# Fitting a nanobody to the sheet of ThiS

An exposed β-sheet poses a double chemical problem for a binder. Its nonpolar side chains offer surface to bury, but the backbone at its edge and the charges around it need new partners if they are to give up their water. The target here was such a site on the bacterial thiamine biosynthesis protein ThiS, and the binder was a nanobody. All structures were predicted and all outcomes scored at the modelled interface, so nothing was measured.

Target sequence: MDNRRRIMNITLNGKEKEIAENTSVENLVNELKLKDTPIVAEISGKIIKPENYSSAILEEGNIVELIRFVGGG

Starting nanobody: DVQLVESGGGLVQAGGSLRVSCAASGRDLDDYFIGWFRQAPGKEREFVAAIDWSDGTTYYADSVKGRFTISRDSAKNTVYLQMNSLKPEDTAVYYCAAMKLRPGYTDLGRVFTDYWGQGTQVTVSS

Modelled complex:
């Protein structure tokens, strides 16, 4: 049992989401990676560089956008 | 408005290298990701690589990571795609694209392409 684990709330792509303490941007990106396309991560208006995804730890109340490139038009 | 002109496509043997270029003209390029999609006959257009013009951050499709390098020359407003270790599967028309986030969350999880080049053919022979 991890009796120190906390649940935090963020907004992910416009929806409330509960996440565990110490969840990284990399963890969220991996949940959405569906195909051979990278994900752009933005936290509270700032784009996070891909090399920093694993070290970027989410905090309570973060507004997170995970965005993919599409060939529409 | 942004105009995009590709060049550098051609025929190359498998294992070879080719560099394609995209000359961008227009104002406010800092608002854009500029990059490349490709389309092989009978297939949907797929993302290849992009660079965030504002800070130089690069993004790659998994299928090209380690083989392709996107870069830019800010003074010339030009984006380059260096393609190494080419495979027949890389054969496609390569389109330069200027893309940006729309204000708000009007299309969650997407970056829209506002402008396209005319495309340049890359053919990799076996």

Numbering runs sequentially along each chain and follows no antibody scheme. In the starting model, the first running best, target F69 was surrounded by binder F33, F47, A50, Y59, M99 and V111. The binder's CDR3 loop ran beside the target strand from I67 to V70, hydrogen bonding to the backbone of R68.

## The sheet face and its edge

The first design combined F33→D in CDR1 with Y105→D, L108→I and R110→Y in CDR3, and the modelled interface deteriorated sharply. No reliable pose emerged. Binder F33 had covered target V40 and F69, and R110 had rested on target V70. Placing a carboxylate against that nonpolar face was plausibly costly, though the replacements cannot be separated.

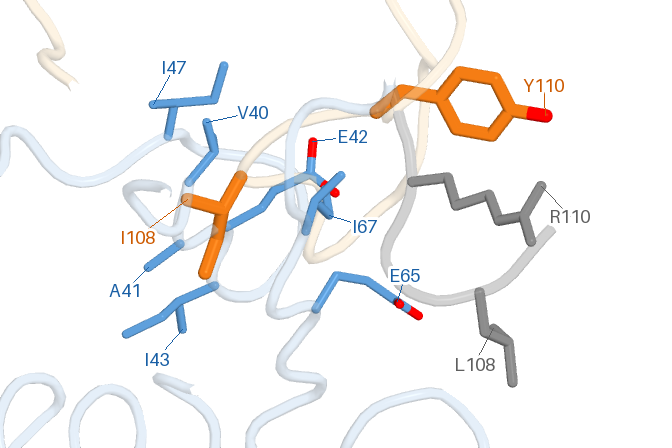
L108→I and R110→Y laid onto the earlier pose near target E42, E65 and I67, with old side chains gray, new ones orange and target residues blue. Dashes in these pictures mark polar contacts in a single prediction; only those that persist from model to model count as bonds in the text.

The CDR3 replacements L101→R, F112→E and T113→V were far inferior by the score. Of the original residues, only L101 had made a firm contact, with target I67. The new complex could not be placed with confidence, leaving the cause open.

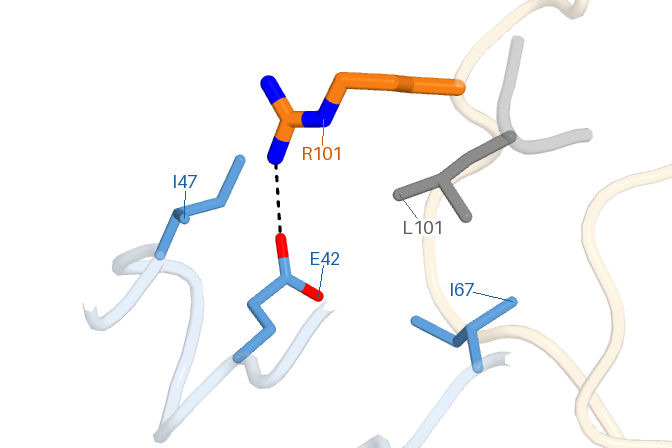
L101→R beside target E42, I47 and I67.

D55→Q and Y59→H in CDR2, with L108→K and G109→Q in CDR3, were computed to be strongly unfavorable. Again the pose was uncertain. Binder Y59 had spanned target P38, V40, P50 and F69, a patch that a smaller, more polar histidine may cover poorly.

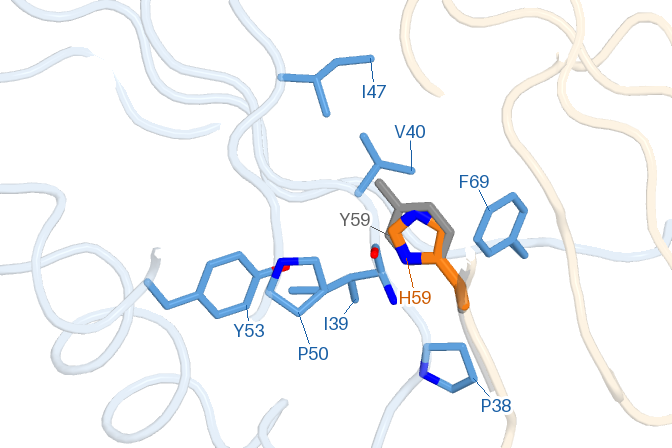
Y59→H among target P38, V40, P50 and F69.

With T57→Q, Y59→W, Y105→R and T113→Q, the modelled interface deteriorated. Binder W59 hydrogen bonded to the backbone of target I39, and binder Q113 to that of target V70 and G72. However, W59 no longer covered target P38 or P50, and binder Q57 also let go of P50. The new polar bonds apparently did not repay the lost packing.

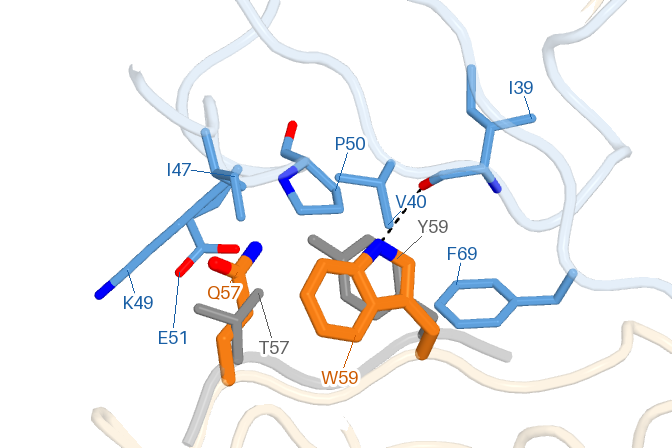
Y59→W and T57→Q near target I39, V40, K49 and P50.

A design carrying D55→W, L101→R, G109→D and R110→G scored far below the running best and gave no dependable pose. Binder L101 had lain against target I67, and binder G109 and R110 had met the target at R68 and V70. Disturbing so much of this strand contact together may have been the trouble.

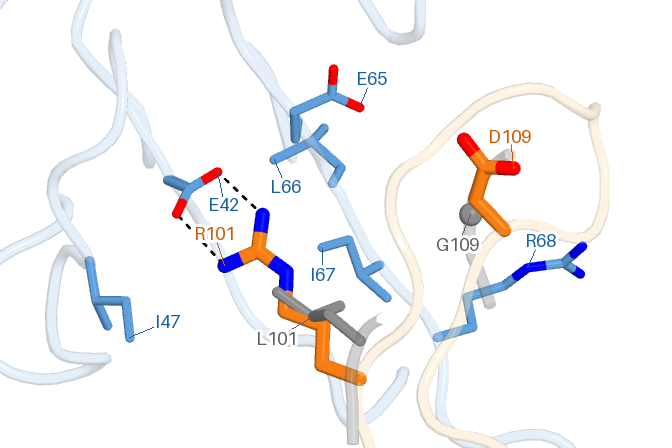
G109→D and L101→R beside target E42, E65, I67 and R68.

## CDR1, CDR2 and the patch around target V40 and I47

D52→H and Y59→F in CDR2 came with L108→E in CDR3, and the modelled interface improved. Binder H52 settled against target I47, which the aspartate had only grazed, while F59 kept the tyrosine's contacts without its hydroxyl. Both changes plausibly suited a nonpolar surface; binder E108 had no steady partner.

The pose also shifted. Binder T57 moved from target P50 to I47, binder Y105 and F112 reached target N13 and I67 respectively, and binder G109 lost its backbone bond while V111 left target I67. No single replacement can take the credit, and all three entered the running best.

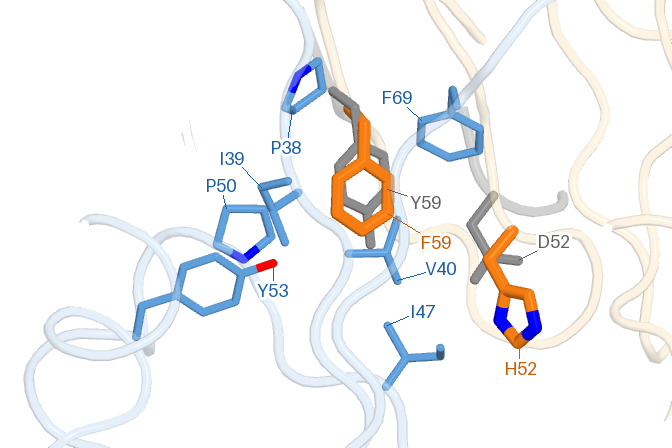
Y59→F and D52→H with target P38, V40, I47, P50 and F69.

On that background, F33→R, H52→R and D55→N were computed to be highly unfavorable. The prediction did not settle on a pose. Binder F33 had covered target V40, I47 and F69, with H52 sharing I47, and charged guanidinium groups were probably poor substitutes for those rings.

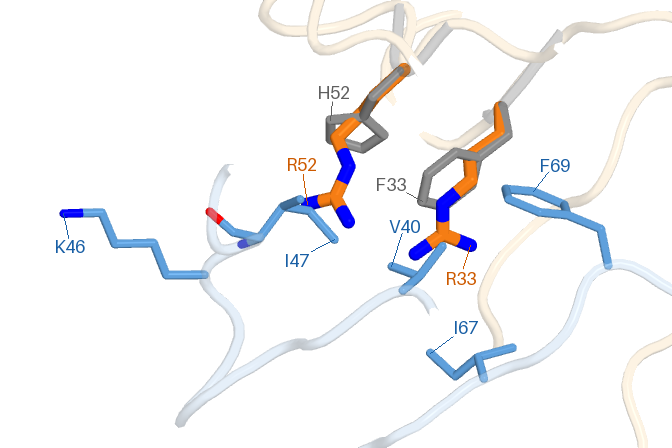
F33→R and H52→R laid onto the earlier pose near target V40, I47 and F69.

F33→L, M99→V and L101→I kept each position hydrophobic, and the design was far inferior by the score. Binder V99 and I101, in CDR3, retained their partners, but L33 lost target I47. As the pose shifted, binder F37 and A50 came off target F69, and binder R110 approached the like charge of target R68. Shape evidently mattered as well as hydrophobicity.

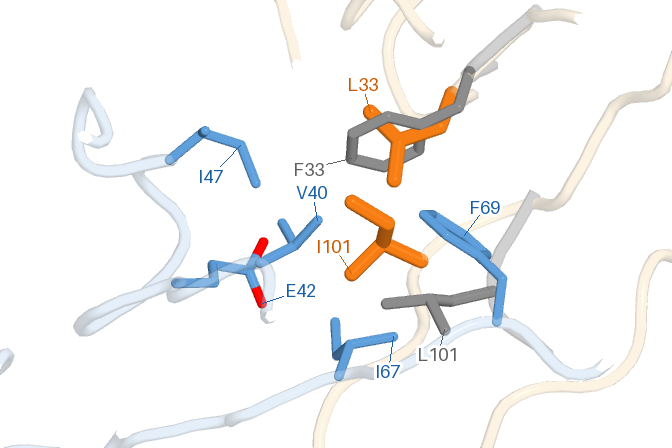
F33→L and L101→I with target V40, I47, I67 and F69.

After D55→L, F59→V, Y105→N and D114→H, the modelled interface deteriorated greatly. In a shifted pose, binder L55 gained target I47, but the short V59 missed target P50. Binder N105 also gave up the tyrosine's packing on target N13, G14 and E65 and its hydrogen bond to E65. Removing these rings seems to have outweighed the gain.

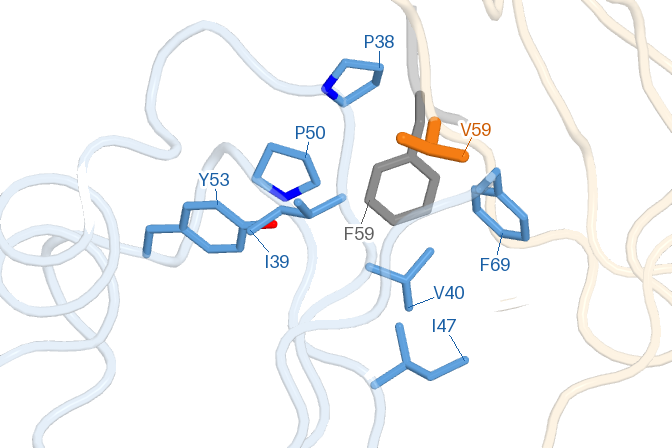
F59→V facing target P38, V40, P50 and F69.

The combination of T58→S, F59→S, L101→S and D114→Y was computed to be unfavorable. Binder S59 only brushed the patch that phenylalanine had covered, and S101 lost target I67. Binder Y114 added a hydrogen bond to the backbone of target V70, but the serines probably left too much nonpolar surface uncovered.

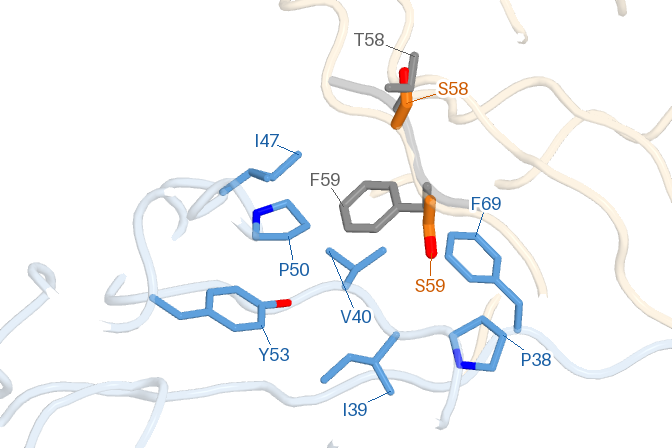
F59→S and T58→S near target P38, I39, P50 and F69.

## CDR3 along the edge strand

L101→R, G109→I, V111→F and F112→E, all in CDR3, gave a design superior by the score, which became the running best. Binder F111 lay across target V40, I67 and F69 and paired its backbone with target R68 and V70, whereas the valine had lacked steady contact since the pose shifted. Binder I109 also covered target I67, which positions 101 and 112 vacated. At the rim, binder R101 formed salt bridges with target E42 and E65, and binder D107 with target K15.

L101→R and F112→E had both appeared in the much poorer second design. Their value therefore seems to depend on context, perhaps on other side chains taking over the nonpolar packing.

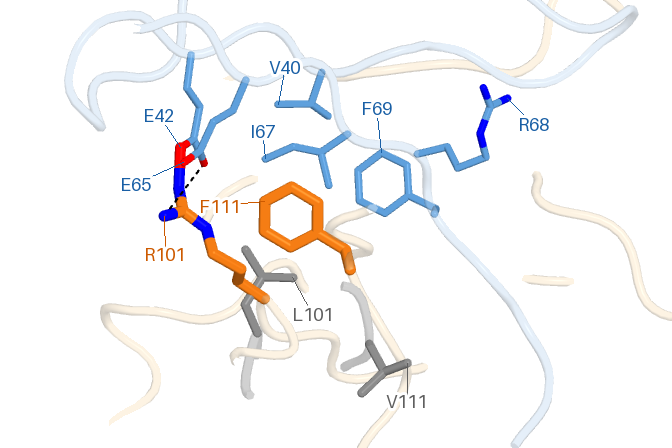
V111→F and L101→R near target V40, E42, E65, I67 and F69, with the old binder laid onto the new pose.

Next came Y32→M in CDR1, G56→D and T57→V in CDR2, and T113→V in CDR3, and the modelled interface improved. Binder T113 had already hydrogen bonded to the backbone of target V70; V113 did so through its own backbone and also rested on target G71. Binder V57 kept target I47 and K49, while M32 and D56 made no steady contact. Elsewhere, binder F33 regained target V40, and R101 lost its bridge to target E65. Exchanging threonine hydroxyls for methyls may have eased burial. All four replacements were carried forward.

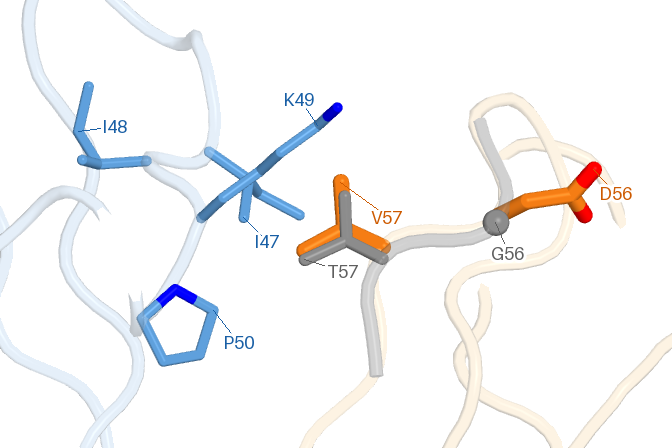
T57→V and G56→D beside target I47, I48, K49 and P50.

F33→I, M99→V, F111→E and E112→Y were together computed to be very unfavorable. Binder E111 formed a salt bridge with target R68 but lost the phenylalanine's nonpolar contacts and backbone pairing, and binder I33 fell short of target I47. An ion pair was apparently no substitute for that lost fit.

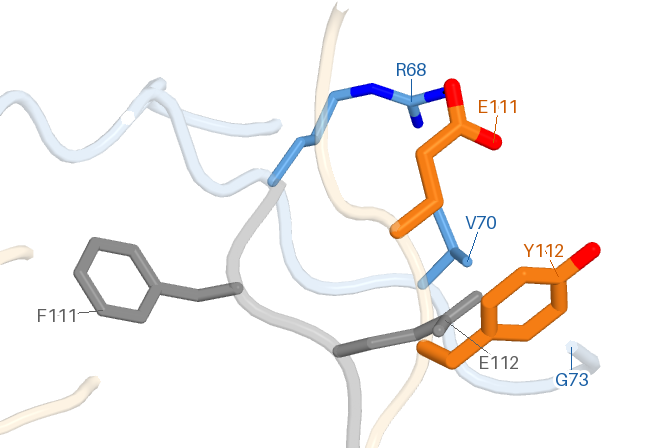
F111→E and E112→Y near target R68 and V70, with the old binder laid onto the new pose.

The design with D107→T, I109→G, F111→I and V113→P was inferior to the running best by the score. Binder T107 lost the bridge to target K15, G109 traded packing on target I67 for a backbone bond to R68, and I111 no longer reached target V40. Proline has no amide hydrogen to donate, which may explain why binder position 113 lost its pairing with target V70.

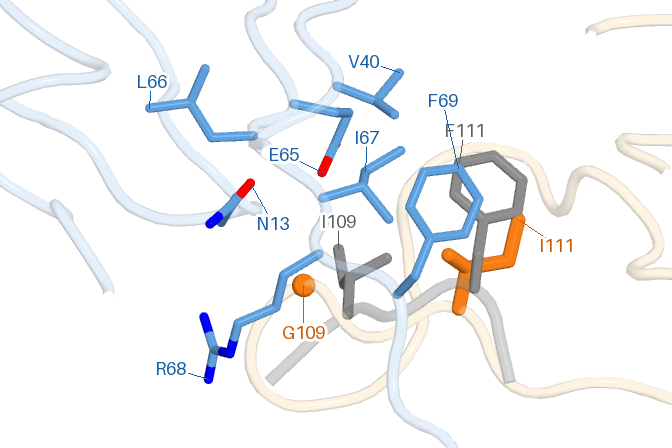
F111→I and I109→G with target V40, I67, R68 and F69.

## The ring of side chains around target F69

With V57→S, F59→M, I109→R and F111→I, the modelled interface deteriorated severely. Binder I111 kept the phenylalanine's partners this time, and R109 added a salt bridge to target E65 and hydrogen bonds to the target backbone. However, binder M59 lost target P38, I47 and P50, and binder framework residue D62 lost its bridge to target K33 and its backbone pairing with D36. The losses on that side probably dominated.

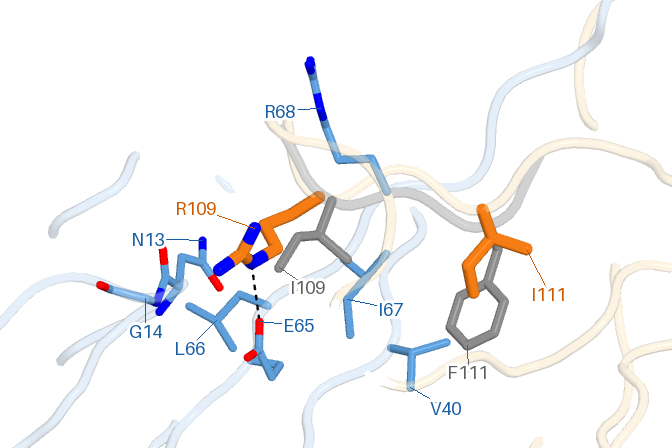
F111→I and I109→R near target N13, V40, E65, I67 and R68.

D55→G, F59→W, R110→A and E112→D produced a design far inferior by the score, with no trustworthy pose. Binder F59 had fitted among target P38, V40, I47, P50 and F69, and R110 had leaned on target V70. Tryptophan may be too bulky at 59, consistent with its earlier showing, but neither design isolated it.

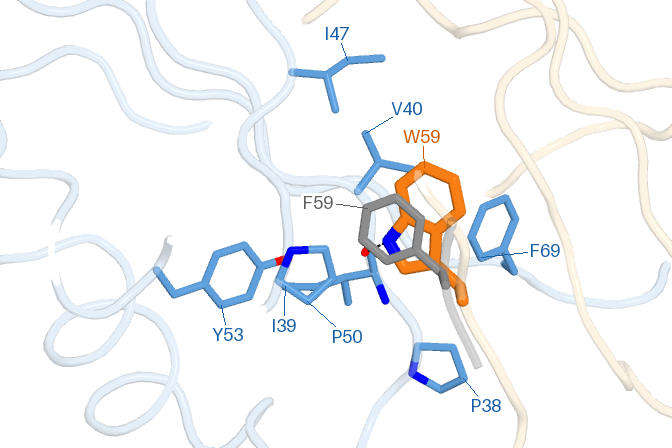
F59→W among target P38, V40, I47, P50 and F69.

The set F33→N, H52→F, D55→Y and I109→V was computed to be unfavorable. Binder N33 lost steady contact, while F52 took over target V40, I47 and F69. Binder V109 still covered target I67, but V113 came off target G71. A ring supplied from CDR2 may have partly compensated for the one removed from CDR1.

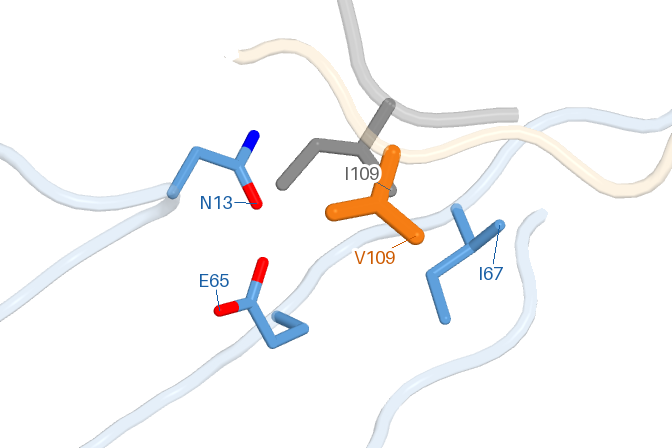
I109→V beside target N13, E65 and I67.

Under F59→Y, I109→V, R110→S and F111→R, the modelled interface deteriorated steeply. Binder Y59 lost target I47 and F69. Binder R111 preserved the backbone pairing and lay against target I67 and F69, but missed V40. Bringing a hydroxyl and a charge to this nonpolar face was a likely cost.

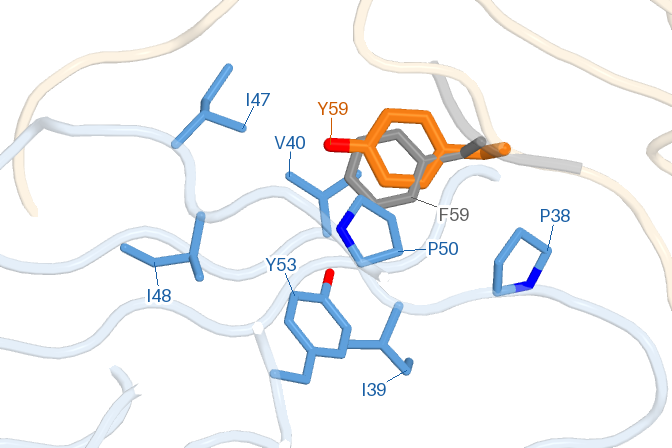
F59→Y near target P38, V40, I47 and P50.

## The interface as a whole

The best design overall was the twelfth, far superior to the start by the score and with a confidently predicted interface. It carried Y32→M, D52→H, G56→D, T57→V, Y59→F, L101→R, L108→E, G109→I, V111→F, F112→E and T113→V.

Final nanobody: DVQLVESGGGLVQAGGSLRVSCAASGRDLDDMFIGWFRQAPGKEREFVAAIHWSDDVTFYADSVKGRFTISRDSAKNTVYLQMNSLKPEDTAVYYCAAMKRRPGYTDEIRFEVDYWGQGTQVTVSS

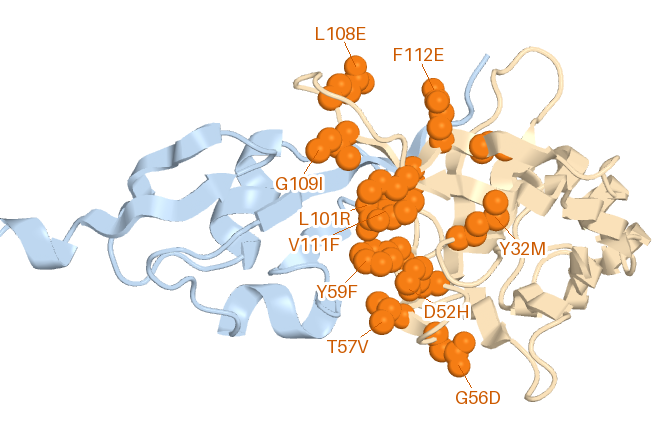
The final complex, with the target pale blue, the binder pale orange and side chains that differ from the start shown as orange spheres.

Because replacements always came in groups, the preferences at single positions are inferences. The predictions favor phenylalanines at binder positions 33, 59 and 111, together covering target P38, V40, I47, P50, I67 and F69. Binder H52 and V57 extend that cover at target I47, supported by M99 and the framework aromatics F37, F47 and W116 elsewhere on the site.

Along the strand edge, the models favor aliphatic side chains at binder 109 and 113, with the backbone of 111 and 113 free to pair with the target. Charges fit best at the rim, where binder R101, D107 and D62 meet target E42, K15 and K33 respectively. The predictions argue against shrinking or charging the central rings, tryptophan at 59, proline in the paired segment, and giving up nonpolar packing to gain a hydrogen bond or salt bridge.